# A nanobody against a PrcB C-terminal domain-containing protein

The target was a PrcB C-terminal domain-containing protein from Planctomycetota, possibly a single domain of it. The site comprised several strands and their neighbouring loops, including one near the N-terminus. Nothing was tested at the bench: every structure and every effect on binding was a model's prediction.

Target sequence: MLVGAVAIVGCQLDKPGPTTLPADAEELPILWQTSGTYSRLTKAVRLVIRDAGTLAQVPLCEVPVNFETEMVLLAGLGPTPRSDCGIIIQQAWKKNGRIWVLERQVYPGSQMSSGLRPASPWTVVVVPRSDLDVEGYSSSPPRGLLLPGSPPH

Starting nanobody: QVQLVESGGGLVQAGGSLRLSCAVSGRTLSIFAVGWFRQAPGKEREFVAGITWSGGTTYVADSAKGRFTISRDNAKNSVYLQMDSLKPEDTALYYCAARRLQNPRYITSDVAYNYWGQGTQVTVSS

The two are predicted to dock like this:
């Protein structure tokens, strides 16, 4: 189970997480981040992407990344029943020879609410490159990750 | 490395004004959207006001609309919350928060903010 998330069907409000890093942790700064409500993702996914070939297999957005010094973390919820929830990565850090990621499920609030439609929320971040394992993240996209052809709504 | 330090809180009579400041260090303010949140004892933390990284759009919670104004000054690496016509129910610990996510869809959502200050106390006496 990922930090800051409850492993259940659908989107839930998360409590605010800590704003400070754990003891002996080194911040992995978020250099750039975007998110989206819709995608062709067929399932929940967590990827660490270290090369352009792998990034091209999951074309959610243009990502301003230089893979010589940077890498991409991608988190997608897969299909969800409501478009008013999303996912973001709030923090990342190195500790004990691994990278840890704090993910949050988010709501846009009453002033920002959109329609209540099925969705497939995702987020993409750029962080400094590291060869350390990223807890809960895979370096290879799973089979059948994307629906062919149709643009998401 | 990124630090946010709030200042300008204090005790003020109802109807009065305060200006809160949020000084950002470690990285340039120009890459962040910034929000102000507040938490009164025994209550959940709530959004007060937010401003996009470009400064082109501001958001103010209904409870503060018309009374509070958020602004940014990238040259001073600071964000401000001007609070006018203060009421006792504005009494709270006020937090500044910064986020790298530039999608304004989540400007009111506290978990979308990457960096937080320690807060400054505002107390409004009746």
């Amino acid at each position: 189970m990922l930090v800051g998330a409850v492993a259940i069907v659908g989107c839930q409000l998360d409590k605010p997480g800590p704003t400070t890093l754990p003891a002996d942790a080194e911040e992995l700064p978020i250099l750039w981040q975007t998110s989206g409500t819709y995608s062709r993702l067929t399932k929940a996914v967590r990827l660490v992407i270290r090369d352009a070939g792998t990034l091209a297999q999951v074309p959610l957005c243009e990502v301003p990344v230089n893979f010589e010094t940077e890498m991409v973390l991608l988190a997608g919820l897969g299909p969800t029943p409501r478009s008013d929830c999303g996912i973001i990565i709030q923090q990342a850090w190195k500790k004990n020879g691994r990278i840890w990621v704090l993910e949050r499920q988010v709501y846009p609030g009453s002033q920002m609410s959109s329609g209540l439609r099925p969705a497939s929320p995702w987020t993409v971040v750029v962080v400094p490159r590291s060869d350390l394992d990223v807890e809960g993240y895979s370096s290879s996209p799973p089979r059948g990750l994307l629906l062919p052809g149709s643009p998401p709504h | 490395q990124v630090q946010l330090v709030e200042s300008g809180g204090g005790l003020v009579q109802a109807g009065g004004s305060l200006r809160l400041s949020c000084a950002v260090s470690g990285r340039t303010l120009s890459i962040f959207a910034v929000g102000w949140f507040r938490q009164a004892p025994g209550k959940e933390r709530e959004f007060v006001a937010g401003i996009t990284w470009s400064g082109g759009t501001t958001y103010v919670a209904d409870s503060a609309k018309g009374r509070f104004t958020i602004s940014r000054d990238n040259a001073k690496n600071s964000v401000y919350l001007q609070m006018d016509s203060l009421k006792p129910e504005d009494t709270a610990l006020y937090y500044c928060a910064a986020r790298r996510l530039q999608n304004p869809r989540y400007i009111t959502s506290d978990v979308a903010y990457n960096y937080w200050g320690q807060g400054t106390q505002v107390t409004v006496s009746s």

Numbering runs sequentially along each chain, without an antibody scheme. Mutations were always in the nanobody, which initially met the target through its third binding loop, CDR3.

## CDR3 against the strands and N-terminal loop

The first mutant changed arginine 100 to leucine, isoleucine 107 to tryptophan and valine 111 to tyrosine, and it ranked better than the start. Leu100 traded a hydrogen bond to the target's Leu31 backbone for nonpolar contact with Ile30. Tyr111 kept valine's contacts with target Pro16 and Arg104, reached Asp14 and Lys15, and hydrogen-bonded to the Asp14 backbone. Position 107 had no steady contact either way. The credit could not be divided, and all three mutations were carried forward.

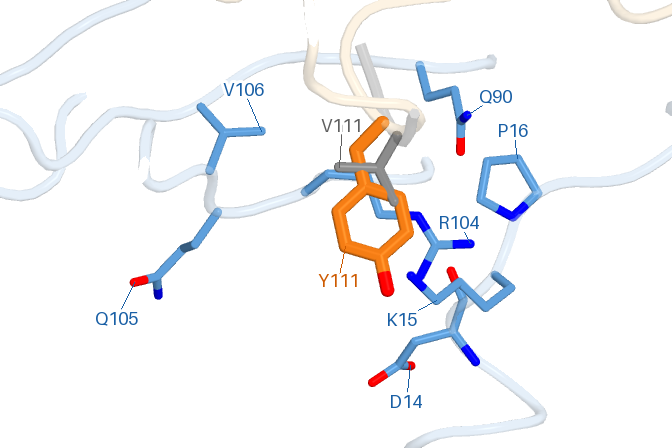
Valine 111 to tyrosine near Asp14, Lys15, Pro16 and Arg104, with the old side chain gray, the new one orange and target residues blue. Each close-up shows one of several predicted models, with close polar atoms joined by dashes; the text counts only contacts that most of the models share.

With leucine 100 to phenylalanine and aspartate 110 to tyrosine, the modelled interface deteriorated sharply. Phe100 spread from target Ile30 onto Leu31 and Gln33, while Tyr110 touched Pro16 as aspartate had. The nanobody's Gln118 gained contact with Pro18, but its Tyr115 no longer lay against Glu27. The larger rings may have shifted the loop.

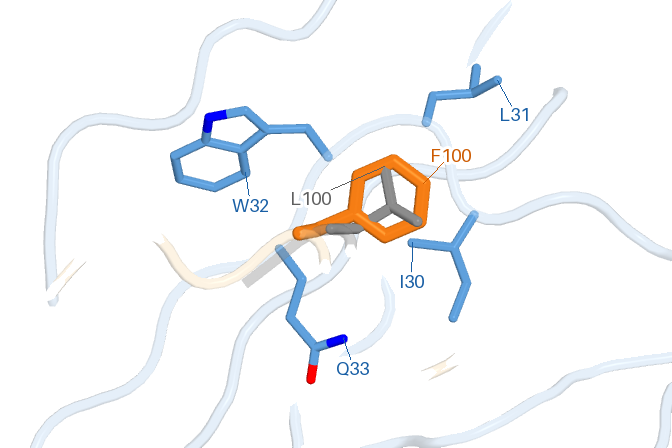
Leucine 100 to phenylalanine beside target Ile30, Leu31 and Gln33.

Glutamine 102 to tryptophan, tyrosine 106 to asparagine and serine 109 to leucine together ranked far worse. The model could not place this mutant reliably. Previously, Gln102 had rested on target Trp32 and paired backbones with Gln33, Tyr106 had covered Val106 and Pro108, and Ser109 had touched Val106. Any of these could have been disturbed.

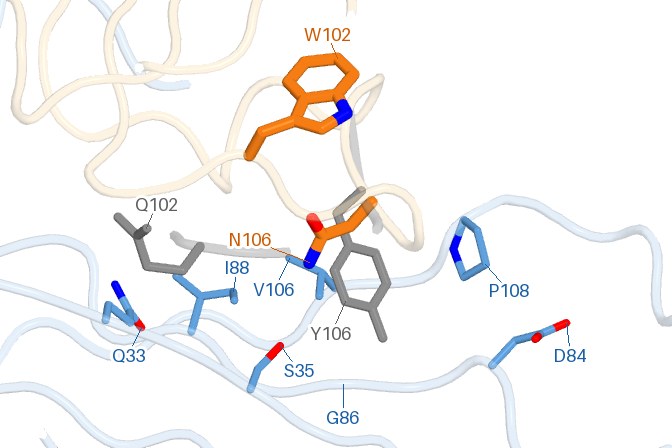
Tyrosine 106 to asparagine and glutamine 102 to tryptophan, laid onto the earlier pose near target Gln33, Val106 and Pro108.

## The rim and the other binding loops

The modelled interface improved with serine 54 to lysine, in CDR2, and arginine 105 to threonine. Neither new residue held a steady target contact, and Arg105's hydrogen bond to the target's Ser83 backbone disappeared. Elsewhere, the nanobody's Asp110 gained a salt bridge with target Lys15, so the benefit may have been indirect. Both mutations joined the best design so far.

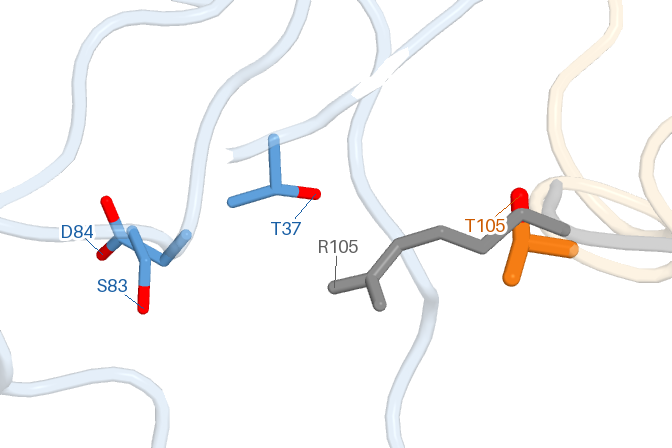
Arginine 105 to threonine near target Ser83 and Asp84.

Changing only arginine 27 to tyrosine, in CDR1, gave a far worse ranking. Arginine had hydrogen-bonded to the target's Ile30 backbone, and without it no dependable binding arrangement emerged. A stiff ring probably could not reach that backbone as the long, flexible arginine had.

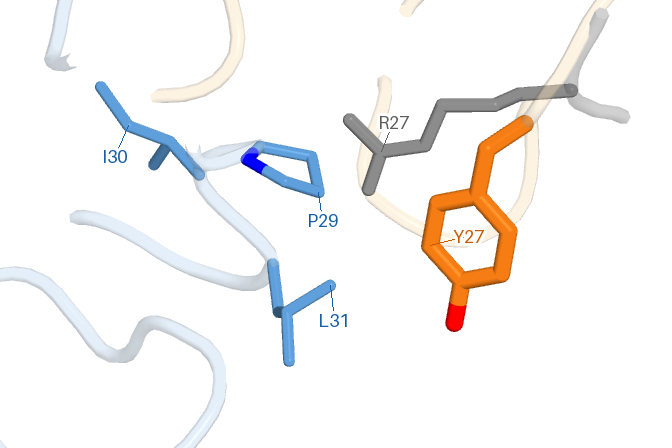
Arginine 27 to tyrosine, laid onto the earlier pose beside target Pro29, Ile30 and Leu31.

## The strand face

A mutant combining tyrosine 106 to phenylalanine with asparagine 114 to glycine also ranked far worse, and its placement was uncertain. Tyr106 had lain against target Val106, Tyr107 and Pro108, while Asn114 had hydrogen-bonded to the Gln90 backbone. Phenylalanine retained the ring whereas glycine removed the bonding side chain, making position 114 the likelier, though unproven, cause.

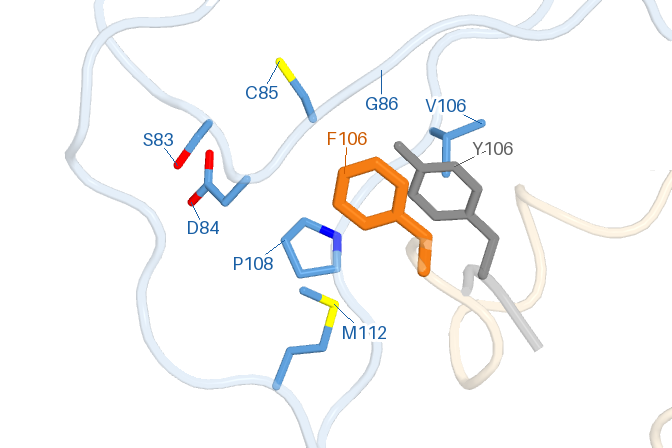
Tyrosine 106 to phenylalanine near target Gly86, Val106 and Pro108.

On its own, asparagine 114 to tryptophan made the modelled interface deteriorate greatly. The model no longer settled on a complex. A small amide suits an exposed strand backbone, and the bulky indole presumably could not reproduce the bond to target Gln90.

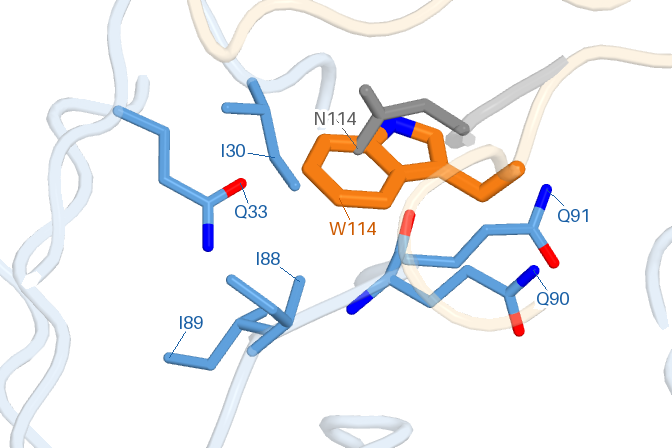
Asparagine 114 to tryptophan, laid onto the earlier pose near target Gln33, Ile89 and Gln90.

Tyrosine 106 to aspartate, paired with threonine 108 to isoleucine, ranked worse. Asp106 lost the ring's contacts with target Val106, Tyr107 and Pro108, a largely nonpolar patch ill suited to a charge. Ile108 lost threonine's faint contact with Gly109. The nanobody's Tyr111 also shifted toward target Ile88 and Val106, giving up its bonds to the Leu13 and Asp14 backbone.

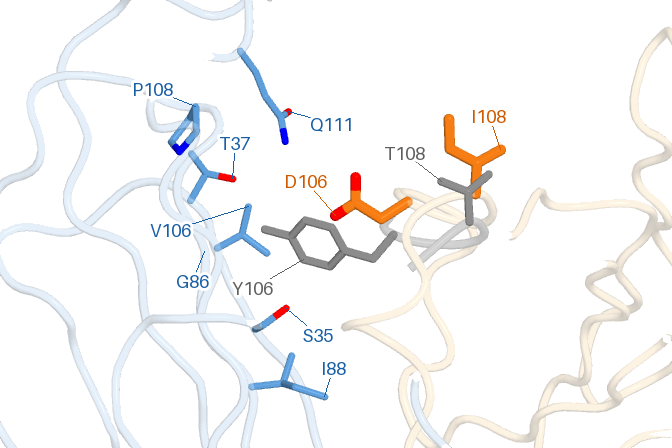
Tyrosine 106 to aspartate and threonine 108 to isoleucine near target Ile88, Val106 and Pro108.

The ranking fell steeply with arginine 27 to glutamate, leucine 101 to methionine and serine 109 to valine. No trustworthy arrangement remained to inspect. Leu101 had touched target Gln33, Thr34 and Ile88, and Ser109 had touched Val106. Glutamate cannot donate arginine's hydrogen bond to the Ile30 backbone, which may alone have explained the fall.

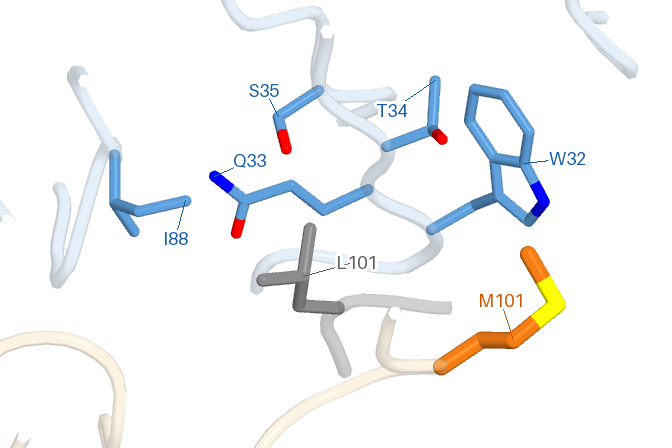
Leucine 101 to methionine, laid onto the earlier pose near target Gln33, Thr34 and Ile88.

Lysine 54 to arginine, leucine 101 to asparagine and tyrosine 111 to valine left the ranking about level, and were not kept. Position 54 still had no steady contact. Asn101 stayed against target Gln33 and Thr34, left Ile88 and hydrogen-bonded to Ser35, while the nanobody's Asn103 lost bonds to Thr34 and Ser35. Val111 gave up target Leu13, Asp14 and Lys15, kept Pro16 and Arg104, and added Val106. Gains and losses apparently balanced.

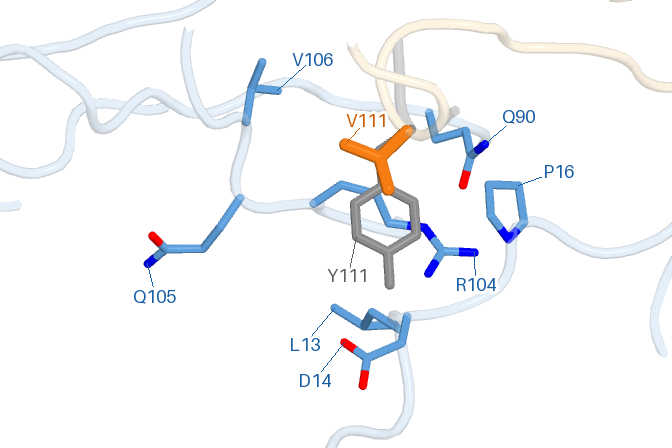
Tyrosine 111 to valine among target Asp14, Pro16, Arg104 and Val106.

## The edges of CDR3's footprint

Tyrosine 111 to histidine with tyrosine 113 to arginine ranked far worse and could not be positioned with confidence. Tyr111 had spanned target Leu13 to Pro16 and Arg104, and Tyr113 had bonded to Gln90 through its own backbone. Since valine had been tolerated at 111 in another combination, the new charge at 113 was a plausible but untested culprit.

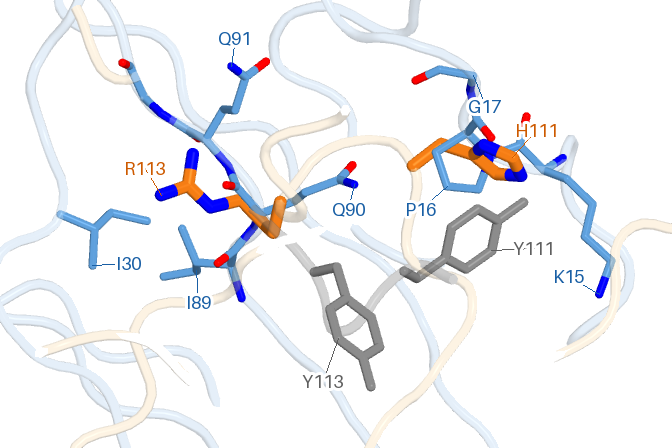
Tyrosine 111 to histidine and tyrosine 113 to arginine, laid onto the earlier pose near target Lys15, Pro16 and Gln90.

A large deterioration followed threonine 108 to alanine and tyrosine 115 to tryptophan, leaving the modelled complex in doubt. Thr108 had only grazed target Gly109, whereas Tyr115 had both rested against Glu27 and hydrogen-bonded to it. A hydroxyl suits that carboxylate, so its removal seemed the more costly change.

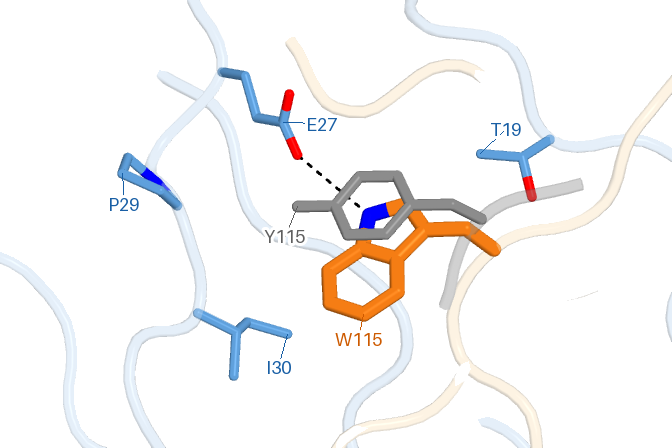
Tyrosine 115 to tryptophan near target Glu27, Pro29 and Ile30.

The mutant with asparagine 103 to arginine and tyrosine 106 to glycine ranked far below the best design so far. Asn103 had hydrogen-bonded to target Thr34 and Ser35, which the longer arginine merely brushed. Glycine left no steady contact with Val106, Tyr107 or Pro108. The salt bridge to target Lys15 vanished too, suggesting that the disturbance spread along the loop.

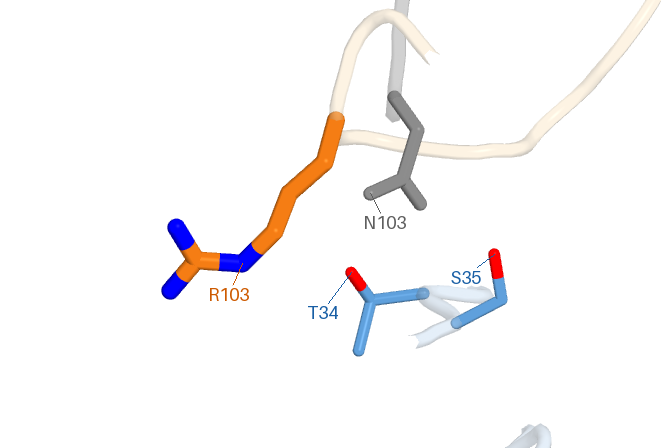
Asparagine 103 to arginine beside target Thr34 and Ser35.

After serine 109 to glycine and alanine 112 to tyrosine, the modelled interface deteriorated markedly. Gly109 lost contact with target Val106. Tyr112 pressed against Ile88 and Val106, which alanine had only skimmed, and bonded to the Tyr107 backbone. However, the nanobody's Leu101, Asn103 and Tyr106 lost interactions with Gln33, Thr34 and Val106 respectively, as though the ring had wedged them away.

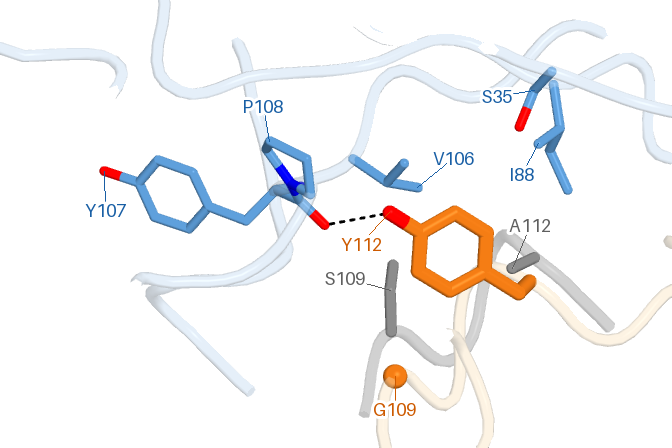
Alanine 112 to tyrosine and serine 109 to glycine near target Ile88, Val106 and Tyr107.

## The target's Asp14 loop and Gln90 strand

The single mutation aspartate 110 to serine ranked better and was carried forward. Aspartate had formed a salt bridge with target Lys15 and touched Pro16. Serine instead sat against Asp14, hydrogen-bonding through both side chain and backbone. The nanobody's Tyr106 gained contact with Ile88, although its Arg45 and Tyr111 lost bonds to the target's loop backbone. A small neutral donor could probably approach Asp14 where another carboxylate would be repelled.

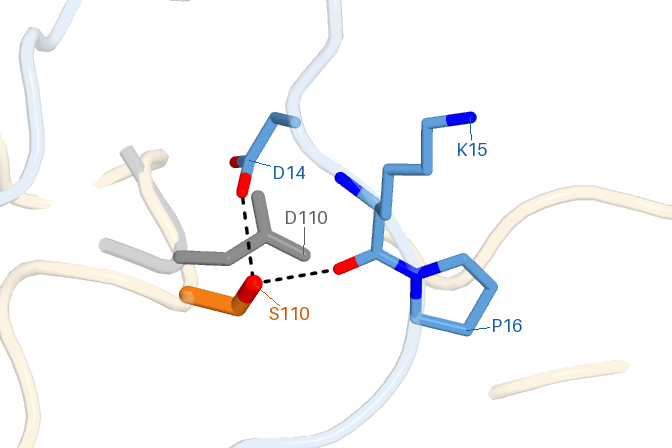
Aspartate 110 to serine beside target Asp14, Lys15 and Pro16.

Leucine 100 to asparagine, tyrosine 111 to valine and asparagine 114 to glutamine produced a far worse ranking. Asn100 stayed against target Ile30 and added hydrogen bonds to the Ile30 and Gln33 backbones, while Val111 matched tyrosine's contacts. Gln114, one carbon longer than asparagine, lost the bond to the Gln90 backbone, a likely contributor. Ser110 also lost a bond to target Asp14, and Tyr115 no longer lay against Glu27.

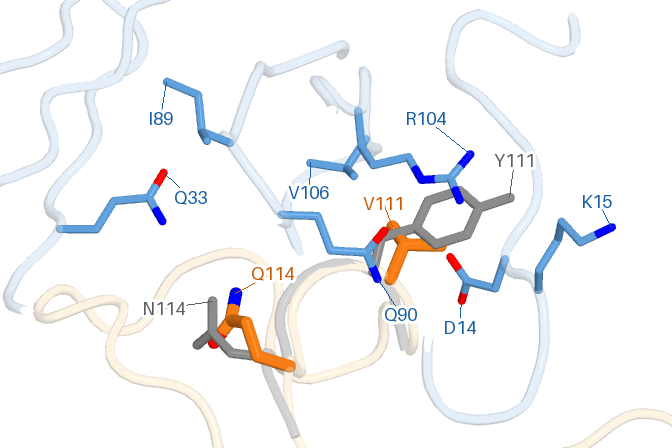
Tyrosine 111 to valine and asparagine 114 to glutamine near target Asp14, Gln90 and Arg104.

## The whole interface

The best design overall carried Lys54, Leu100, Thr105, Trp107, Ser110 and Tyr111. It ranked far better than the start, with a confidently predicted interface.

Final nanobody: QVQLVESGGGLVQAGGSLRLSCAVSGRTLSIFAVGWFRQAPGKEREFVAGITWKGGTTYVADSAKGRFTISRDNAKNSVYLQMDSLKPEDTALYYCAARLLQNPTYWTSSYAYNYWGQGTQVTVSS

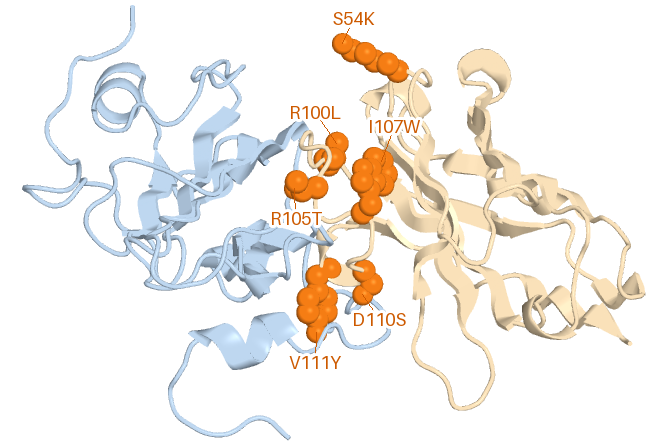
The final complex, with the target pale blue, the nanobody pale orange and side chains that differ from the start as orange spheres.

The predictions favored well-fitted hydrogen-bond donors. Single mutations supported Arg27 at the target's Ile30 backbone, Asn114 at the Gln90 backbone, and a small neutral serine at 110 beside Asp14. Combined mutations suggested, less firmly, keeping Asn103 at Thr34 and Ser35, Tyr115 at Glu27, and the Tyr106 ring over the target's Ile88, Val106 and Pro108. The nanobody's Gln102 and Tyr113 added backbone bonds to Gln33 and Gln90, and Leu100 covered Ile30.

Positions 101 and 111 appeared more flexible in their requirements. The predictions argued against aromatic rings at 27 or 114 and, with less certainty, against extra bulk at 100, 110 or 112 and small or charged residues at 106. New contacts tended not to pay when they came at the expense of existing ones.